# Fitting a helical minibinder to an eIF3 subunit H-like protein

The target was eukaryotic translation initiation factor 3 subunit H-B-like from Sinocyclocheilus, possibly a single domain of it.

Target sequence: MRIHHFHNSNVFTSSFLCSTHLEKSLQMLMDRVDDMSQDIVKYNNYCRSLSKQQHQKHQYIQRRQQENAQRQSRGEPPLPEEDLSKMFKPPQPPPRMDTLLIA

Starting binder: DIERDLRRATRLKKKFKILKRILKRLKKSVHGGEGRMIQKIIRKLDVLIDKSEEIEEDKKEVIYYLKQ

Structure prediction before any mutation:
Amino acid sequence: MRIHHFHNSNVFTSSFLCSTHLEKSLQMLMDRVDDMSQDIVKYNNYCRSLSKQQHQKHQYIQRRQQENAQRQSRGEPPLPEEDLSKMFKPPQPPPRMDTLLIA
Amino acid sequence: DIERDLRRATRLKKKFKILKRILKRLKKSVHGGEGRMIQKIIRKLDVLIDKSEEIEEDKKEVIYYLKQ
């Protein structure tokens, strides 16, 4: 905007140019935030699945301990040992976990 | 490695809060459509921060059971 037209066309032009660059940058940022929203949902589901599996594993261990206590009181041998890592395999993490770590 | 994956949520929450702070400052200097767009982005960031907090709670629970 020229100084002698400062409050007319030059101010309006500067606001338009600033608005155009800012709007483009904001749109790019919104697109990036939307991409991160999709990735974080996958990551949240992964963490929730891990938590649920650990709860199930813990409950299973408690049930075995209760049964073995009852077997001991009946003079029975305990339940056979089991490989819990094969029964409670951890879920696979979502692909591109590193995309959530925007440098 | 499960612990490495769980640590990532803390880094995300910090990044979202920093970006939200920057956008709040920028909103003070703009008007109209850009201001509304900034506010929309802030609302999306608030949702992401809440989800990151949920991950931290699940992470603590998993670590508790792993250590018994």

The 68-residue binder had two helices. Its second ran along the target from S19 to H58, laying I38, I41, L48 and I55 against a largely nonpolar stripe that included target L26, M30, I40 and Y43. Its first helix flanked that stripe and also reached target M97 and I102.

All structures and outcomes here came from computer prediction, and binding was never measured. Each mutant was compared with the template, meaning the best design up to that point. Substitutions always refer to the binder.

## The two ends of the interface

The first mutant combined F16→L, E34→M and L66→Y. F16 had rested on target M36 and I40, and L66 had grazed target Q54. E34 had hydrogen-bonded to target S19 and touched L22 and L26, close to the like charge of E23. The modelled interface deteriorated, and the template stayed. L16 kept M36 but lost I40, M34 retained the nonpolar contacts without the hydrogen bond, and Y66 reached target L50. Either loss may have mattered, but the effects could not be separated.

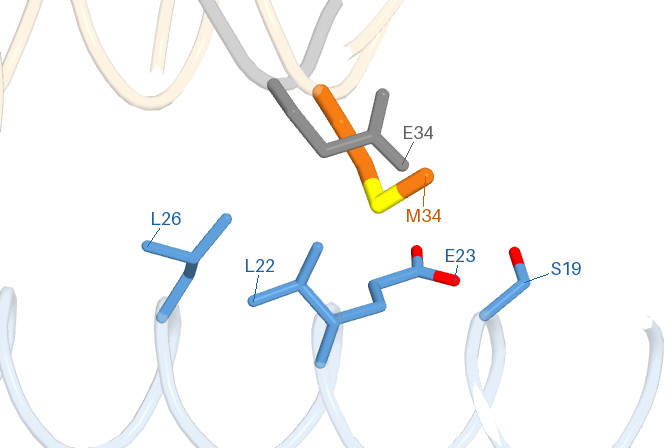
E34→M beside target S19, L22, E23 and L26, with the old side chain in gray, the new one in orange and target residues in blue. Dashes in these pictures mark polar contacts in a single prediction; the description keeps to bonds found in a majority of the models.

Next came D5→N and E34→P. D5 had hydrogen-bonded to target Y43 and Y46 and touched M97, while E34 sat near target E23 as before. This mutant came out ahead in the prediction and became the template. N5 lay against target L101, P34 against E23, and binder L6 settled on Y43. Relief of charge repulsion may have helped, although methionine had also removed that charge, so it was unlikely to be the whole explanation.

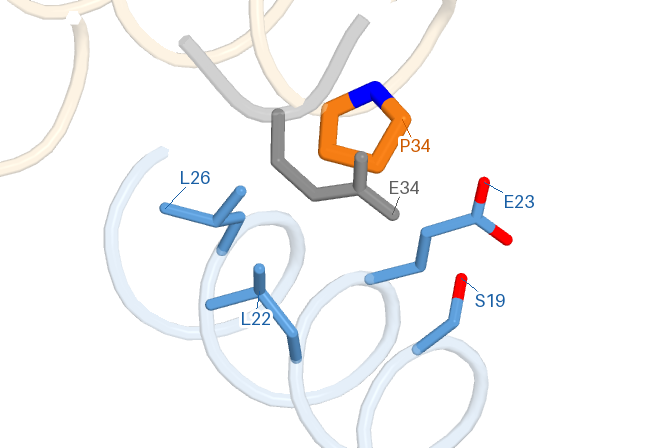
E34→P with target S19, L22, E23 and L26.

L6→R, K40→L and E61→D altered residues that had touched target Y43, touched M30 and hydrogen-bonded to S51, respectively. The mutant fell far behind in the prediction and was discarded. The binder could no longer be placed reliably, leaving no new contacts to read. Arginine may have fitted poorly against Y43, or the shorter aspartate may have missed S51, but neither was tested alone.

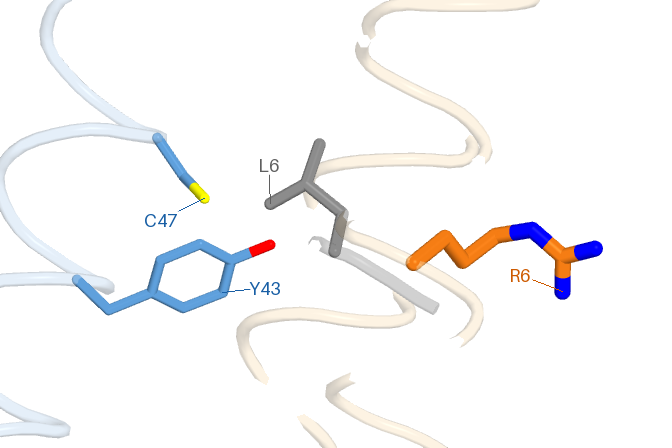
L6→R near target Y43 and C47.

## Around target Y43, N44 and C47

In the template, R8 leaned on target L101 and D58 on target S51. With R8→K and D58→S, the prediction was essentially unchanged, so neither was kept. K8 formed a salt bridge with target D98, S58 touched C47, and binder E54 gained a hydrogen bond to N44. Exposed polar contacts compete with water, which may explain why they brought no net gain.

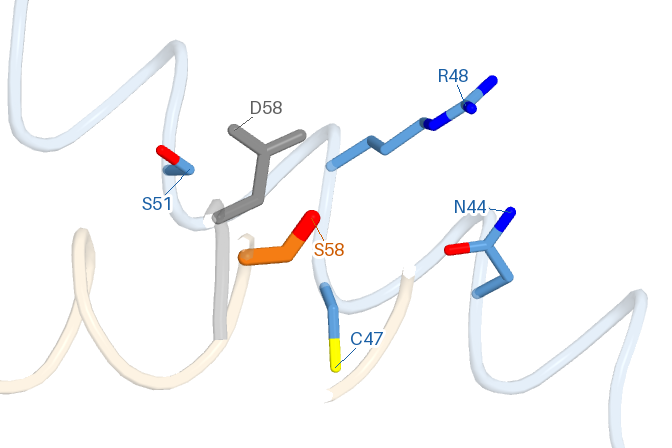
D58→S among target N44, C47, R48 and S51.

Another mutant carried I2→F, K15→Q and F16→G. I2 had contacted target P93, K15 had brushed A103, and F16 had covered M36. The modelled interface held level, and the template was retained. The pose shifted: F2 met target C47 and L50, Q15 hydrogen-bonded to the backbone of L101 and touched I102, and G16 only skimmed L101. The new contacts perhaps offset the missing ring at position 16.

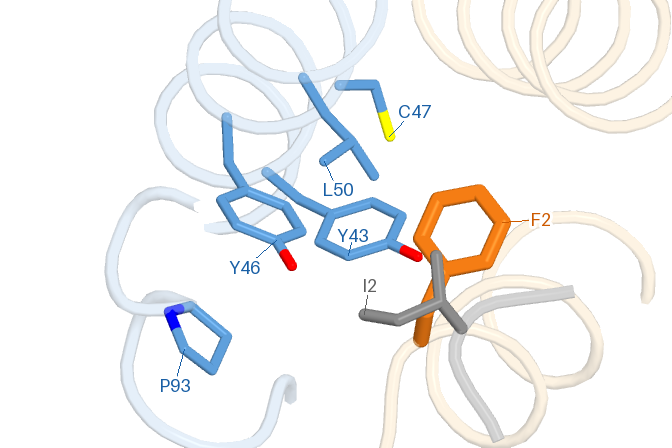
I2→F with target Y43, Y46, C47, L50 and P93.

E54→Q and V62→I changed one residue with no consistent partner and another that sat on target L50. The pair came out neither ahead nor behind and was dropped. Q54 hydrogen-bonded to target N44, and I62 spanned L50 and S51. Binder Y65 gained a hydrogen bond to target H55, but binder L6 left Y43 and D58 left S51, so gains and losses may have cancelled.

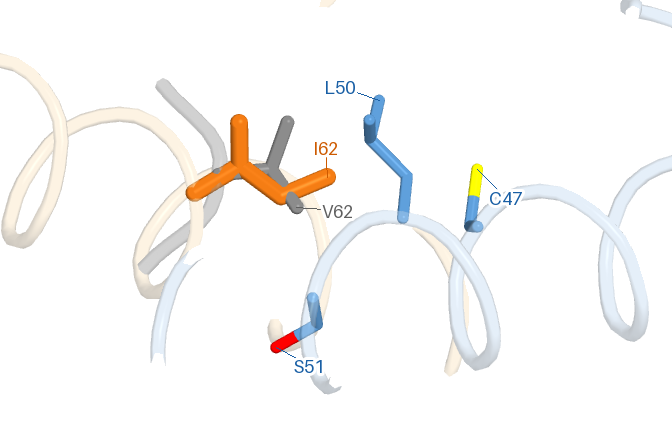
V62→I beside target C47, L50 and S51.

A9→I, K51→N and D58→S replaced residues that had touched target Y43, V41 and S51, in that order. The modelled interface improved, and all three entered the template. I9 reached both target Y43 and L100, N51 hydrogen-bonded to N44, and S58 lay lightly against C47 and S51. Isoleucine plausibly filled space that alanine had left, while asparagine offered N44 a matching amide. Since D58→S had already appeared in a neutral mutant, those two were the likelier contributors.

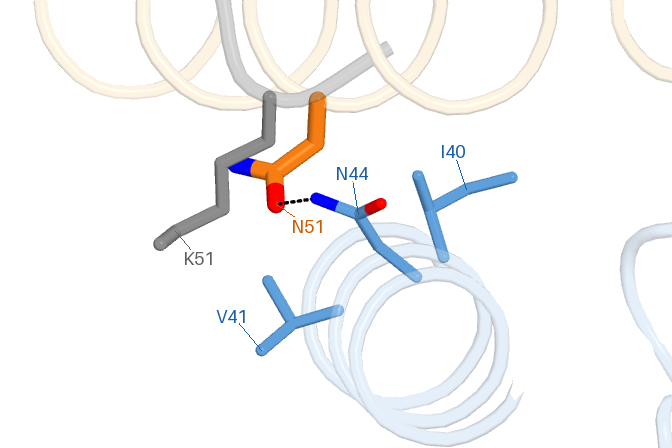
K51→N with target I40, V41 and N44, the old binder overlaid on the new pose.

## Along the second helix and its neighbours

R8→K returned, now with M37→Y. R8 had touched target L101, and M37 had stretched across target E23, L26, Q27 and M30. The mutant came out behind in the prediction and was set aside. K8 only grazed target D98. Y37 hydrogen-bonded to Q27 and kept L26 and M30, but both it and binder P34 lost E23. Because K8 had been tolerated earlier, the rigid ring was the stronger suspect, perhaps fitting less well than flexible methionine.

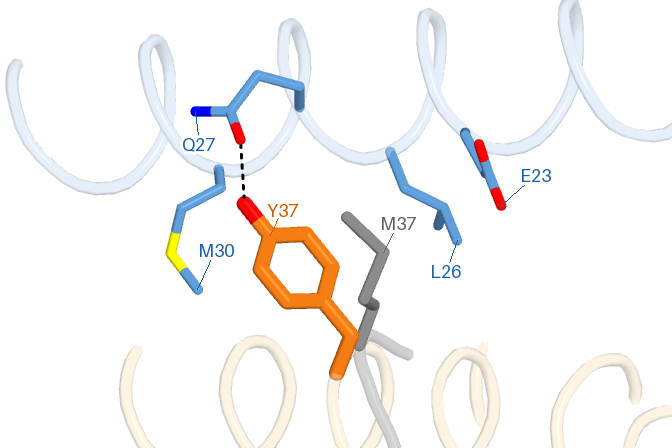
M37→Y against target E23, L26, Q27 and M30.

E54→Q was then paired with K59→L. By this stage E54 hydrogen-bonded to target N44 and formed a salt bridge with R48, whereas K59 had no regular contact. The result came out ahead in the prediction, giving a new template. Q54 kept the bond to N44 without the salt bridge, and L59 lay against target C47. Extra nonpolar cover for the cysteine was a plausible cause, especially as E54→Q had brought no gain in its earlier pairing.

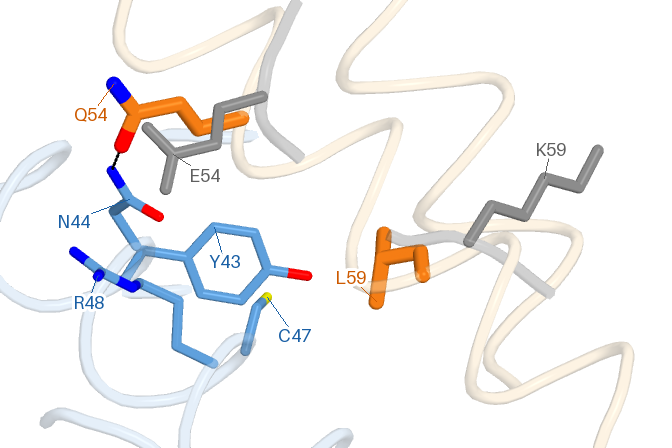
E54→Q and K59→L near target Y43, N44, C47 and R48, with the old binder superimposed on the new pose.

N5→D and K44→R followed. N5 had touched target L101, and K44 had crossed target M30 and V33 to form a salt bridge with D34. The prediction hardly moved, and the template stood. D5 added a hydrogen bond to target Y43, while R44 reproduced the contacts of lysine. Both basic residues have a long nonpolar stem and a positive tip, which probably suited this site equally.

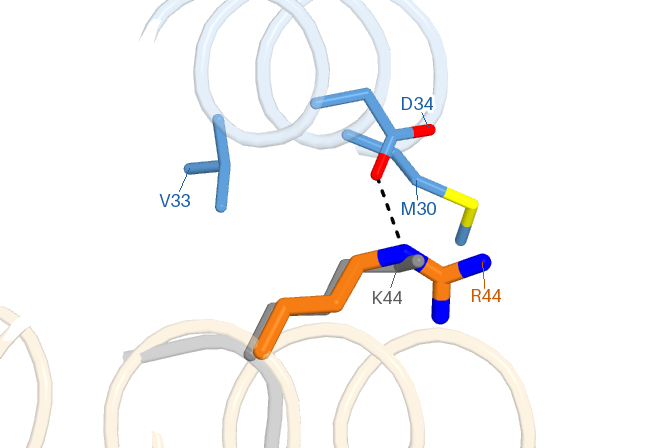
K44→R with target M30, V33 and D34.

L48→R and L59→R exchanged two leucines, the first seated among target M36, S37 and I40 and the second on C47. The modelled interface deteriorated sharply, and the mutant was rejected. No dependable binding arrangement emerged. Burying a charge at position 48 seemed the likelier cause, since earlier templates had tolerated lysine at 59, though neither substitution was isolated.

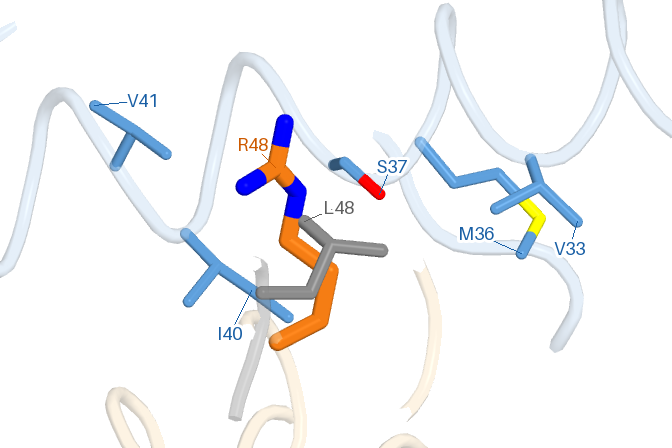
L48→R among target V33, M36, S37, I40 and V41.

## The flanks of the central stripe

I9→F, K40→A and L66→M were made together. I9 had lain on target L101 and K40 on M30, while L66 had just reached target Q54. This mutant drew level with the template in the prediction and was not adopted. F9 contacted target I40, Y43 and L100, A40 nearly lost M30, and M66 remained marginal. Position 9 apparently had room for a ring, though any benefit could have been masked by the shortening at 40.

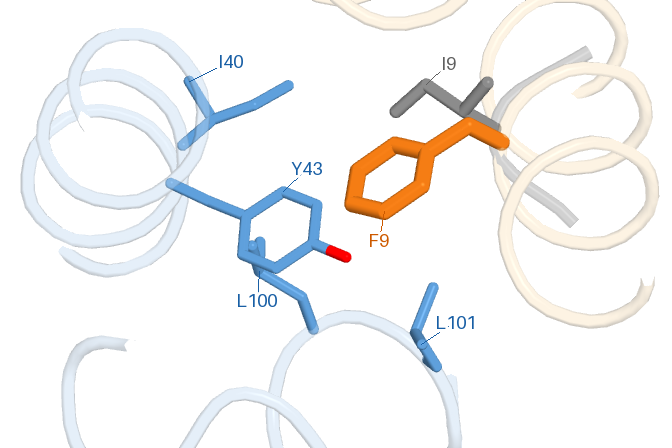
I9→F with target I40, Y43, L100 and L101.

M37→I and Q54→N affected the methionine on target L26, Q27 and M30 and the glutamine bonded to target N44. The modelled interface was no better or worse, so the template remained. I37 kept L26 and M30 and traded Q27 for E23, while the shorter N54 lost the hydrogen bond. An aliphatic side chain seemed sufficient at 37, and the bond from 54 appeared dispensable.

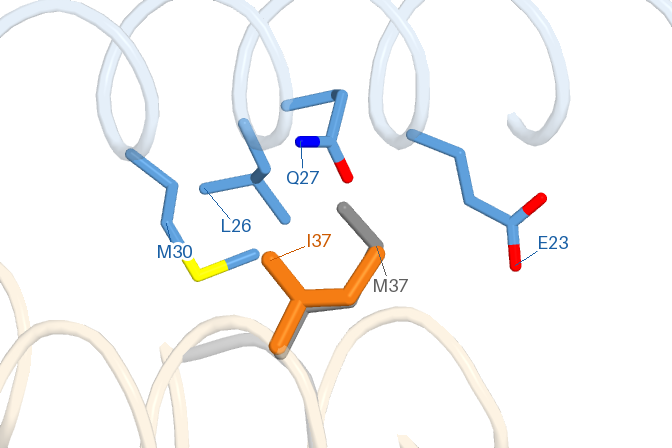
M37→I beside target E23, L26, Q27 and M30.

Before N5→G and L12→F, the two residues had touched target L101 and L100, respectively. The prediction showed no real difference, and neither was carried forward. G5 made only a glancing contact with target Y43, F12 covered both L100 and L101, and binder I9 moved from L101 to I40. The ring may simply have taken over contacts that its neighbours gave up.

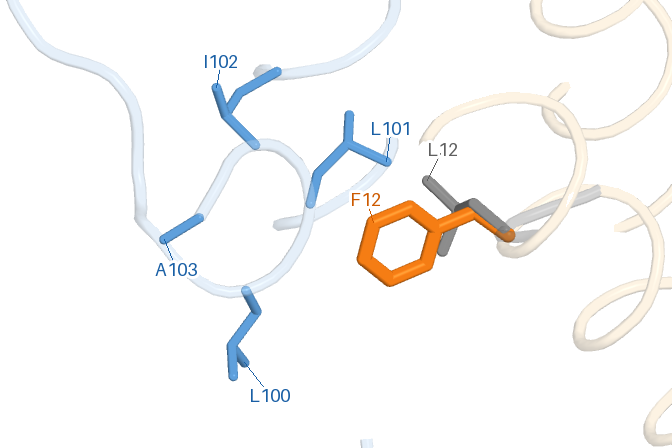
L12→F next to target L100, L101, I102 and A103.

I38→V, Q54→R and L66→F replaced a contact with target L26, the hydrogen bond to N44 and a faint touch on target Q54. The outcome was again a tie in the prediction, leaving the template in place. V38 still reached L26, R54 only brushed N44, and F66 lay more fully on target Q54. Valine probably preserved the nonpolar contact that mattered at 38.

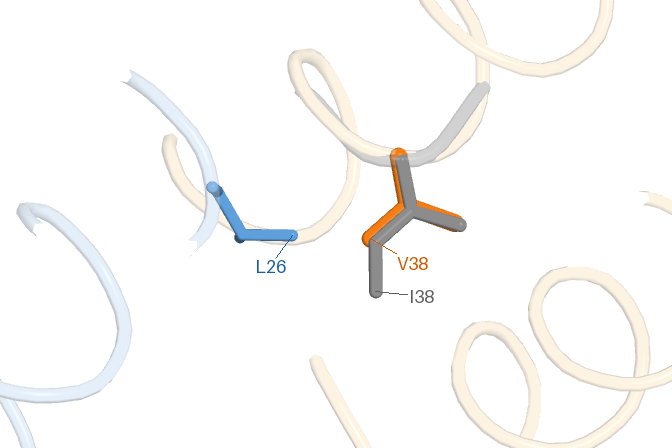
I38→V against target L26.

I2→F, K40→R and L66→D changed residues that had skimmed target L50, rested on M30 and grazed target Q54. The modelled interface stayed about as it was, and the template was kept. F2 made firmer contact with L50, R40 stayed on M30, and D66 had no lasting partner. These peripheral positions seemed to contribute little.

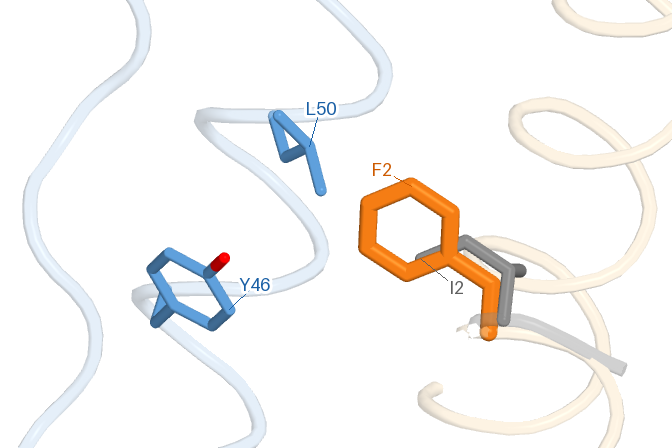
I2→F near target Y46 and L50.

## The whole interface

The best design was the template established by E54→Q and K59→L, which also carried D5→N, A9→I, E34→P, K51→N and D58→S. It came out far ahead of the start in the prediction, and its interface was modelled with confidence.

Final binder: DIERNLRRITRLKKKFKILKRILKRLKKSVHGGPGRMIQKIIRKLDVLIDNSEQIEESLKEVIYYLKQ

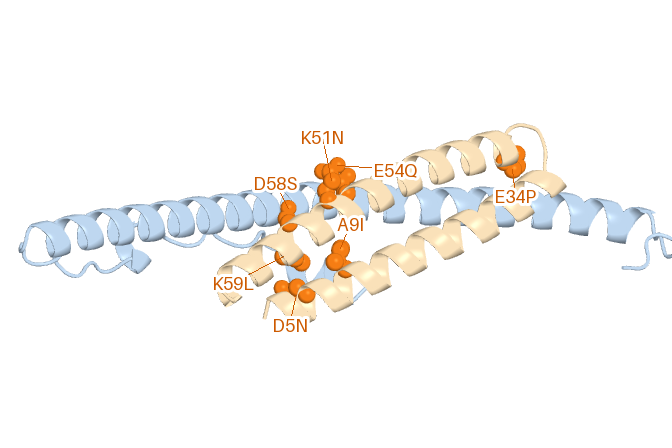
The final complex, with the target in pale blue, the binder in pale orange and side chains that differ from the start as orange spheres.

The predictions favored continuous nonpolar cover along the target helix. Binder positions 37, 38 and 41 covered the patch around target L26 and M30, L48 sat on M36 and I40, I55 and L59 met C47, and V62 and Y65 continued from L50 to H58. On the first helix, sizeable hydrophobic residues at 9 and 12 suited the target's L100 and L101 region. Among polar residues, the favored designs had lysine or arginine at 44 facing target D34, asparagine at 51 facing N44, and glutamate at 61 facing S51. They also had proline in place of the acid at 34.

Positions 2, 40, 54 and 66 tolerated varied side chains. The main things to avoid appeared to be arginine in place of the leucines at 48 and 6 and, less severely, tyrosine at 37, although each was tested only alongside other substitutions.